Student: The target is a carboxypeptidase regulatory-like domain-containing protein from Planctomycetaceae: MKSLLFITSVFLGLNLSGCGSEATGPERVIVTGSVTFDGKPVSQGEIWFIPAAGREAPQAGAIIKEGQYRVENKGGVPIGACQVKITAERPQEEVKIVSDGGPEEIPTTQYLPPRFNEKTELTTDIQSGSDPVRKDFDLKS

The starting antibody Fv is: VH: QVQLQQWGAGLLKPSETLSLTCAVYGGSFSGYYWSWIRQPPGKGLEWIGEIDDSGRTNYNPSLKSRVTMSVDTSKNQFSLKVSSVTAADTAVYFCARESEGFYYMDVWGKGTTVTVSS VL: QSVLTQPPSASGTPGQRVSISCSGSSSNIGFSMVWWYQQLPGTAPKLLIFNNYKRPSGVPDRFSGSKSGTSASLAISGLRSEDEADYYCAALHLSTESLVFGTGTKVTVL

Predicted complex (target, then binder):
């Protein structure tokens, strides 16, 4: 008779997840955190959460501003294992402005090593729980 | 198979409000994002914005000040309004279904031609 | 707003291979998946390639997509007269959280 009691417990579990489990698409959570490089905040950049190989889930991401980010569009980052790609931009120090037609944006240079972006070695696992989930990235040269 | 049918006024004067509606048949309305895309004559595609079944929206920043989208879940419909139209708003307007939390359009309406007179 | 740059036209004779480039930046194609749409004359666009290289059911395998760095490419092998259409790439532009389309390429079959 232990099996019948187990079935009853599983049935109650399904009722608790009804609202969240009825949506199509992957379960998502809001992800926030900080990004530093050699101890200094990344003042402007981008962070992308890309599903690990073999997962059929969408990418998610956010801008980094003053070393902080929050991924909340479409409800956040899909739950599961991810690669993480981070870029950081800074103004070029030697800027020549040759245009006479109104303001131009100052060019920027991406300064993070490729192992944090194009050839990323960063990984994380996004799990359900408290919303938001915190993920900090302390990058070293 | 999911099908989208769209309708609305096709001829407007400057300063009027464009209003279009798209109805969803043959599939679920909930759990998807629904988009509007426009195409001026002889030109490319421009994404206008998206809405989900709870009314959450995300708009193209270049149009955000003039665009309002809404849903009517009892009818499986979503709508677009563009205020203060000018000749630059003349286009074919398409509704589309955005695939399950991705950003690509897997089902498209046939389009509604909107002309803003000069 | 950022757009993805495509050549305005491309052409070939039946049986040839035609490639269409789509150029962007690290803020869109660099890390976003890329999607392609075919628009036959007088019709709505239809999804041709999703998630960089995948084909929806019903799209022939002579259509292929690829992505490298901040650029993507659509290739049409074995070109047929029915492939005469406009082709658009698309990607997410992260900083505005907007979907952006390419400028479009008209393919002509000679």

Where do they meet?

Tutor: All structures and outcomes here are computed, with no experimental check. Numbering is sequential along each chain; binder residues carry VH or VL, and the rest are the target's. VH E50 and VH E98 form salt bridges with K74, on a target loop, while VH Y33 and VH Y103 lie against it. VL F31 and VL L94 cover the strands around W48.

Student: Does VL N28→L + VL Y53→N improve binding, or is it a liability?

Tutor: It improves predicted binding and becomes the incumbent, the design we build on. VL N28 only grazes W48, and its replacement makes no lasting contact. Neither residue at VL 53 holds the target, so the contacts don't explain the gain.

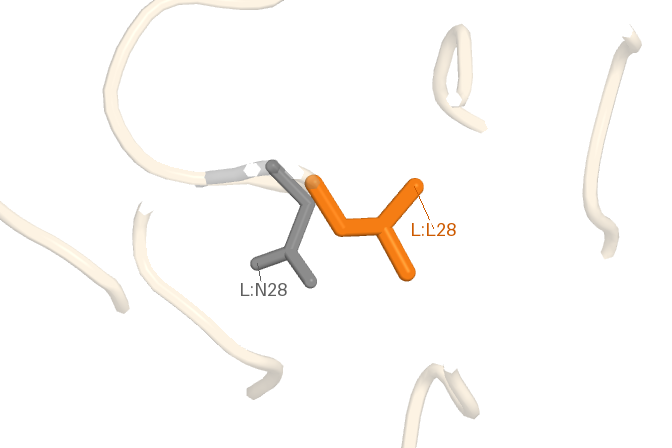
VL N28→L, with the old side chain gray and the new one orange; target residues, blue in other close-ups, are too distant to appear. The close-ups each come from a single predicted structure, whose polar contacts are dashed; the text counts only contacts that most of the models share.

Student: I only have budget for variants that improve binding. Does VH R56→Y + VL S32→R qualify?

Tutor: It doesn't; predicted binding goes down. VL 32 goes from brushing W48 and Q59 to lying against W48 and pairing with E46, while VH 56 stays peripheral. Contacts with T24, A57 and Q59 disappear elsewhere, so accommodating the long arginine may cost more than its salt bridge returns.

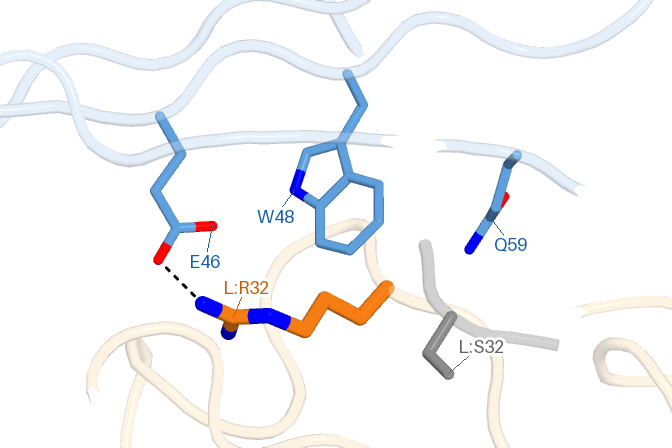
VL S32→R beside target E46, W48 and Q59.

Student: Does VH N58→I do anything to binding at all?

Tutor: Not really, it's predicted to be neutral, and the incumbent stays. The asparagine has no stable contact and the isoleucine only skims N73, probably burying too little surface to matter.

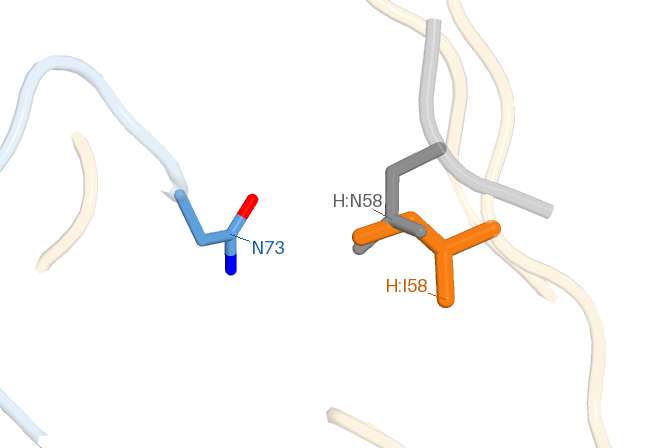
VH N58→I beside target N73.

Student: Could you help me understand how VH S30→L + VH R56→S affects recognition?

Tutor: Predicted recognition looks essentially the same, so neither is kept. VH 30 trades a faint touch on A23 for one on G20, and VH 56 stops grazing G75. Both seem peripheral, although VH Y103 loses its hydrogen bond to N73.

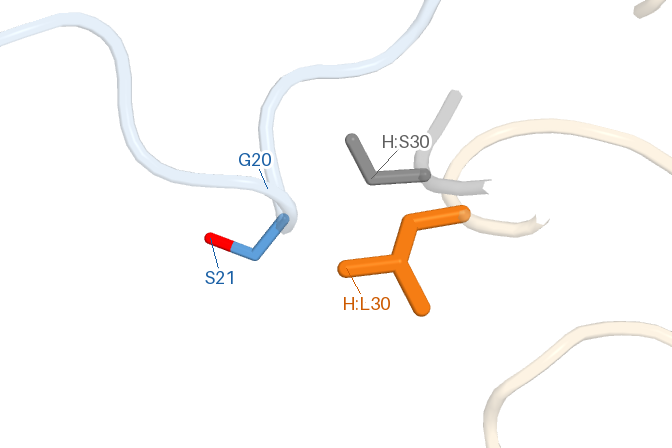
VH S30→L near target G20 and S21.

Student: Does VL F31→R + VL L94→I help or hurt?

Tutor: It hurts badly in the prediction, leaving no reliable bound arrangement. In the incumbent, VL F31 rests on W48, K85, T87 and N117, and VL L94 on E46, W48, G61 and A62. Swapping a ring for a charge, or moving the leucine's branch point, could spoil that fit; either may be responsible.

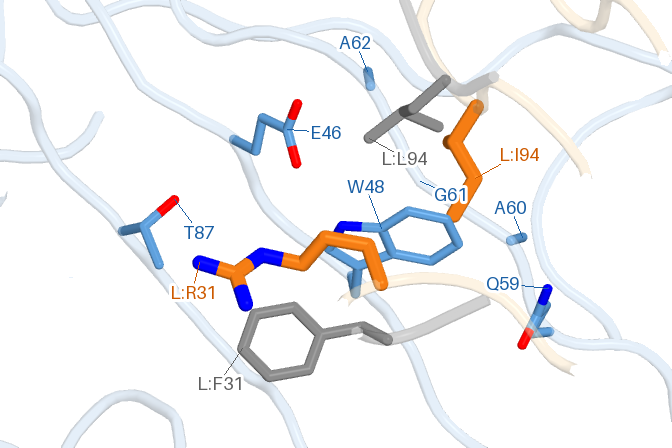
VL F31→R + VL L94→I laid onto the incumbent's pose, near target E46, W48, G61 and T87.

Student: Does VH R56→K + VL L94→Y compromise binding relative to the incumbent?

Tutor: Yes, modelled binding falls sharply, and again the Fv cannot be placed with confidence. VH R56 only grazes G75 and its earlier replacement by serine is tolerated, so I suspect the tyrosine is too bulky for the leucine's place against the strands.

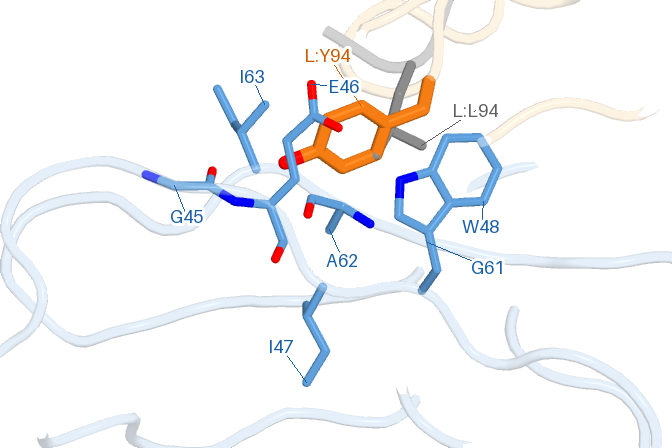
VL L94→Y laid onto the incumbent's pose, near target E46, W48, G61 and A62.

Student: Is VH E100→N an improvement or a liability?

Tutor: Neither; it's computed to be neutral, and the incumbent stands. The glutamate touches and hydrogen-bonds to T24, while asparagine bonds to that residue's backbone and leans on G25. It looks like an even exchange of polar contacts.

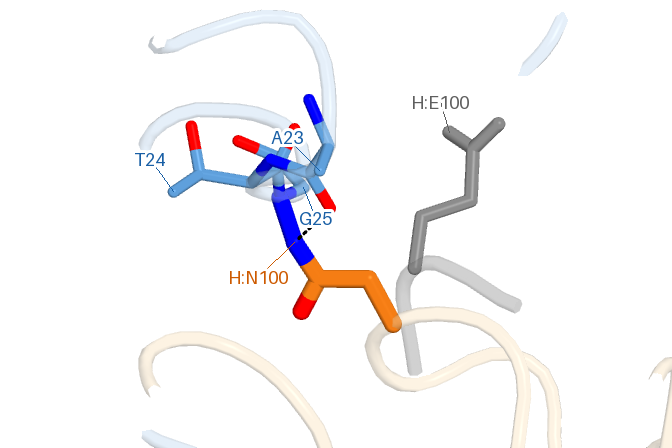
VH E100→N beside target A23, T24 and G25.

Student: Does VH F102→D + VL G30→R qualify for my budget?

Tutor: It qualifies; predicted binding goes up, making this the incumbent. VL G30 has no lasting contact, but arginine reaches E118 to form a salt bridge. VH 102 gives up A57, keeps P58 and gains a backbone hydrogen bond to K74. Elsewhere, VL F31 replaces VL M33 in bonding to Q59, and VL K54 loses its salt bridge with E56. Both new charges plausibly suit their surroundings, but neither can take sole credit.

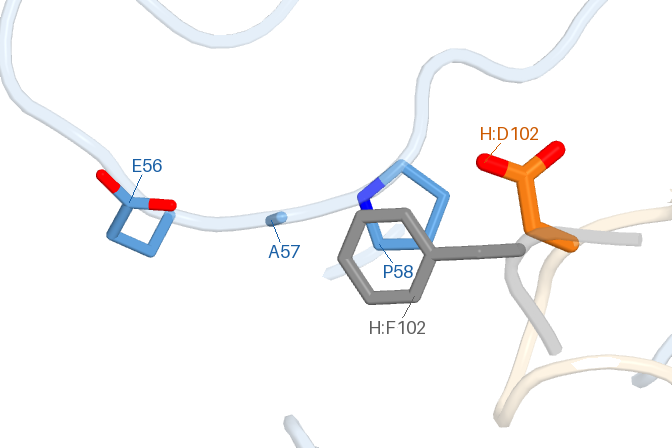
VH F102→D beside target E56, A57 and P58.

Student: Does VH G101→F do anything to binding?

Tutor: Yes, it greatly weakens predicted binding. The glycine's backbone hydrogen bond to R28 goes, and the ring merely brushes E56, A57 and P58. Both neighbours in the binder loop lose their hydrogen bonds, to G25 and K74, suggesting that this loop relies on glycine's small size or flexibility.

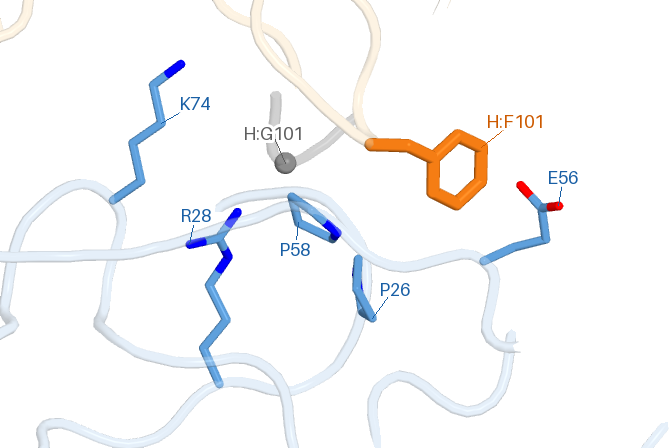
VH G101→F among target P26, R28, E56, P58 and K74.

Student: I wonder what VH E100→Y + VL R30→A does to recognition.

Tutor: Predicted recognition suffers heavily. Alanine cannot keep the salt bridge with E118. The tyrosine bonds to the backbone of T24 instead of G25 and lies against G25 and P26, but the Fv shifts and VL F31 loses its bond to Q59. The missing bridge and the added bulk could both contribute.

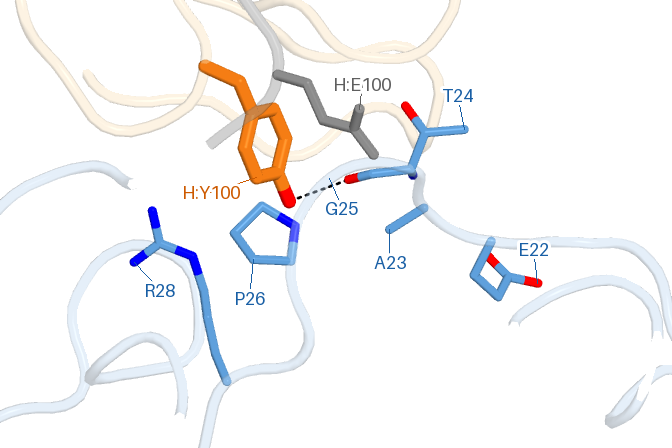
VH E100→Y beside target T24, G25, P26 and R28.

Student: Does VH E50→D + VH G101→D help or hurt?

Tutor: It hurts predicted binding severely, with no dependable pose to inspect. Aspartate keeps the charge of VH E50 but may fall short of K74. At VH 101, a side chain could distort the backbone that bonds to R28.

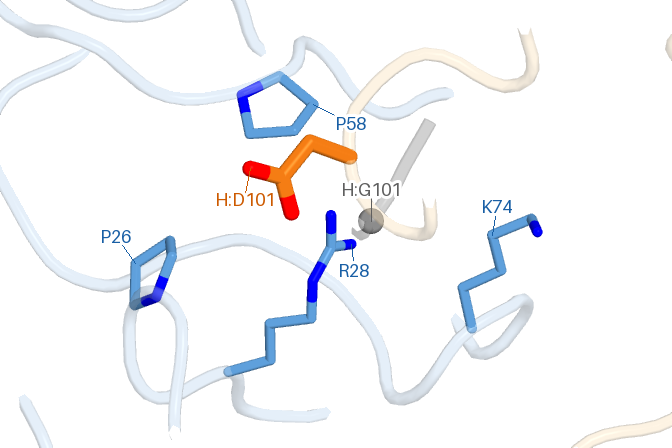
VH G101→D laid onto the incumbent's pose, near target P26, R28, P58 and K74.

Student: Does VL S27→F + VL L92→T compromise binding?

Tutor: Yes, it's predicted to compromise it greatly. VL 27 still only skims E46, now E89 too, and VL 92 loses its light touch on W48. VH D102 also loses its backbone bond to K74. A nonpolar ring may suit those acids poorly, but such modest changes don't fully explain so large a drop.

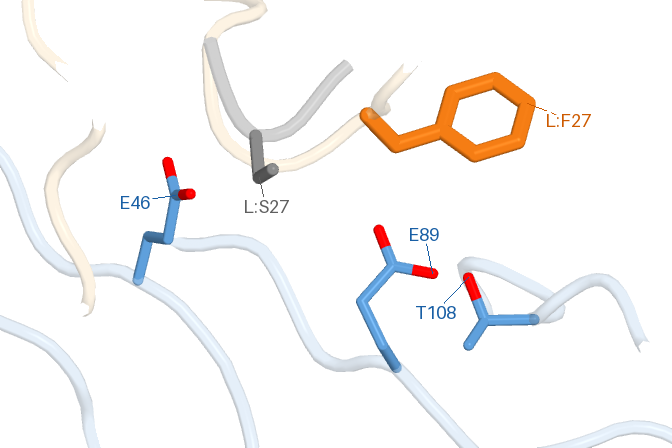
VL S27→F near target E46, E89 and T108.

Student: On the present incumbent, does VH E100→N improve binding, or is it a liability?

Tutor: It improves predicted binding and is carried forward. The glutamate's contacts with G25 give way to a backbone-to-backbone hydrogen bond with A23. VH Y32 settles against A23 and T24, though some VL contacts with W48 and I63 are lost. The same substitution is neutral before VH F102→D + VL G30→R, so its value appears to depend on that background, perhaps because it removes a charge close to VH D102.

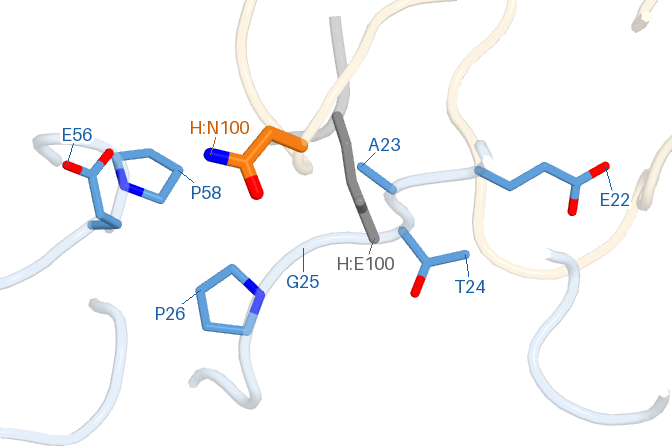
VH E100→N with target A23, T24, G25, E56 and P58.

Student: Does VH Y32→W + VH Y103→A earn a place in my budget?

Tutor: It doesn't; computed binding drops steeply. VH Y32 lies along E22, A23 and T24 and bonds to the A23 backbone, whereas tryptophan keeps only T24. Alanine at VH 103 loses the hydrogen bond to N73 and most of the contact with K74, and the pose moves. Each site may need tyrosine's combination of ring and hydroxyl.

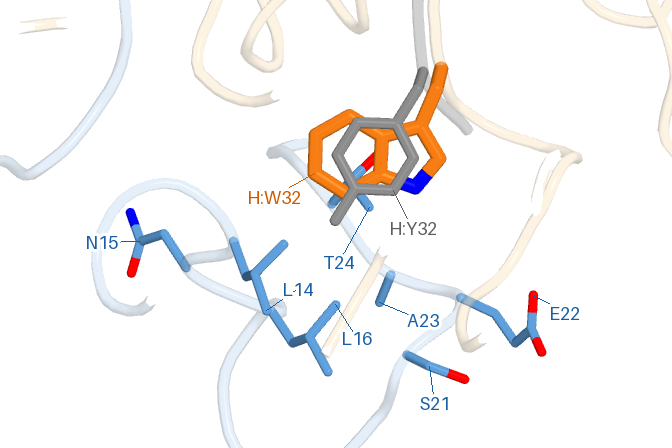
VH Y32→W beside target S21, E22, A23 and T24.

Student: Does VH Y33→E + VH G101→L change binding at all?

Tutor: Yes, it weakens it in the prediction. VH 33 exchanges packing against K74 for a salt bridge, but VH E50 loses its own, so the acids may simply compete. The leucine preserves the backbone bond to R28, yet VH Y32 comes away from A23 and T24, possibly a response to the extra bulk.

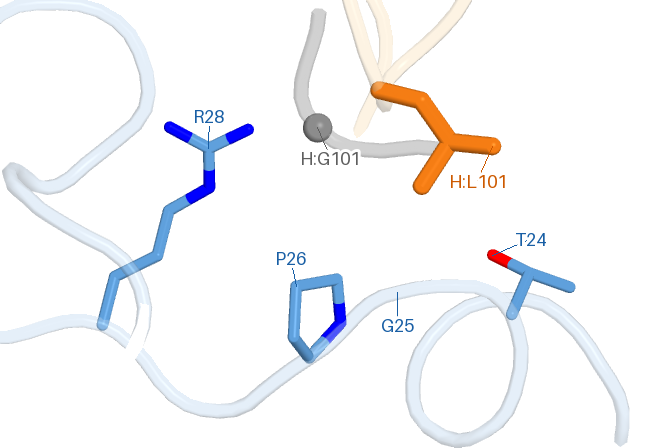
VH G101→L beside target T24, G25, P26 and R28.

Student: Could you explain the effect of VH E50→H + VH N100→H on recognition?

Tutor: Modelled recognition suffers greatly, and no trustworthy complex emerges. The original residues supply a salt bridge to K74 and a backbone bond to A23. Histidine lacks the negative charge for the first, and its ring might disturb the second.

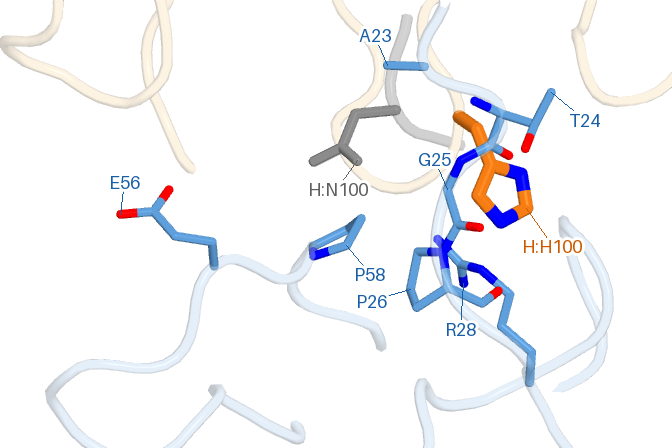
VH N100→H laid onto the incumbent's pose, near target A23, T24, G25 and R28.

Student: Does VH G31→S + VH E50→Q help or hurt?

Tutor: It hurts predicted binding a great deal. VH 31 stays marginal, brushing A23 as well as T24. Glutamine is about glutamate's size but uncharged, and the salt bridge with K74 dwindles to a faint touch. That is the likelier cause, though the serine isn't cleared, and hydrogen bonds to A23 and Q59 also vanish.

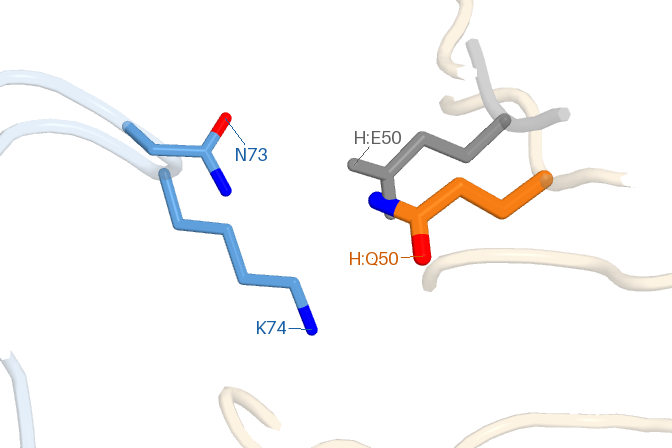
VH E50→Q beside target N73 and K74.

Student: Which design ranks highest overall?

Tutor: The one carrying VH E100→N + VH F102→D + VL N28→L + VL G30→R + VL Y53→N. Its predicted binding is far better than the start's, with a confidently modelled interface: VH: QVQLQQWGAGLLKPSETLSLTCAVYGGSFSGYYWSWIRQPPGKGLEWIGEIDDSGRTNYNPSLKSRVTMSVDTSKNQFSLKVSSVTAADTAVYFCARESNGDYYMDVWGKGTTVTVSS VL: QSVLTQPPSASGTPGQRVSISCSGSSSLIRFSMVWWYQQLPGTAPKLLIFNNNKRPSGVPDRFSGSKSGTSASLAISGLRSEDEADYYCAALHLSTESLVFGTGTKVTVL

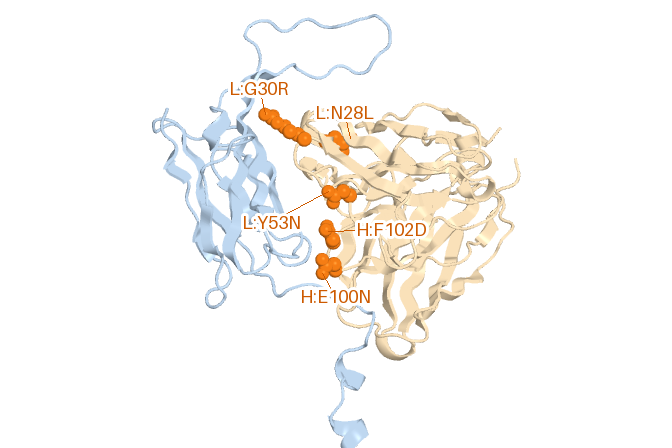
The final complex, with the target pale blue, the binder pale orange and side chains that differ from the start as orange spheres.

Student: What does this target want from a binder?

Tutor: The predictions favor surrounding K74 with glutamates at VH 50 and VH 98 and tyrosines at VH 33 and VH 103, and covering the W48 patch with nonpolar VL F31 and VL L94. Along the loop from E22 to R28, they favor VH Y32, a small, flexible VH G101 and a neutral, polar VH N100. That asparagine helps once VH D102 and VL R30, the partner of E118, are in place.

They disfavor bulk at VH 101, shortening or neutralising VH E50, and reshaping the side chains over W48, although most of that evidence comes from paired substitutions. They also give little reason to add a salt bridge without checking which contacts it displaces.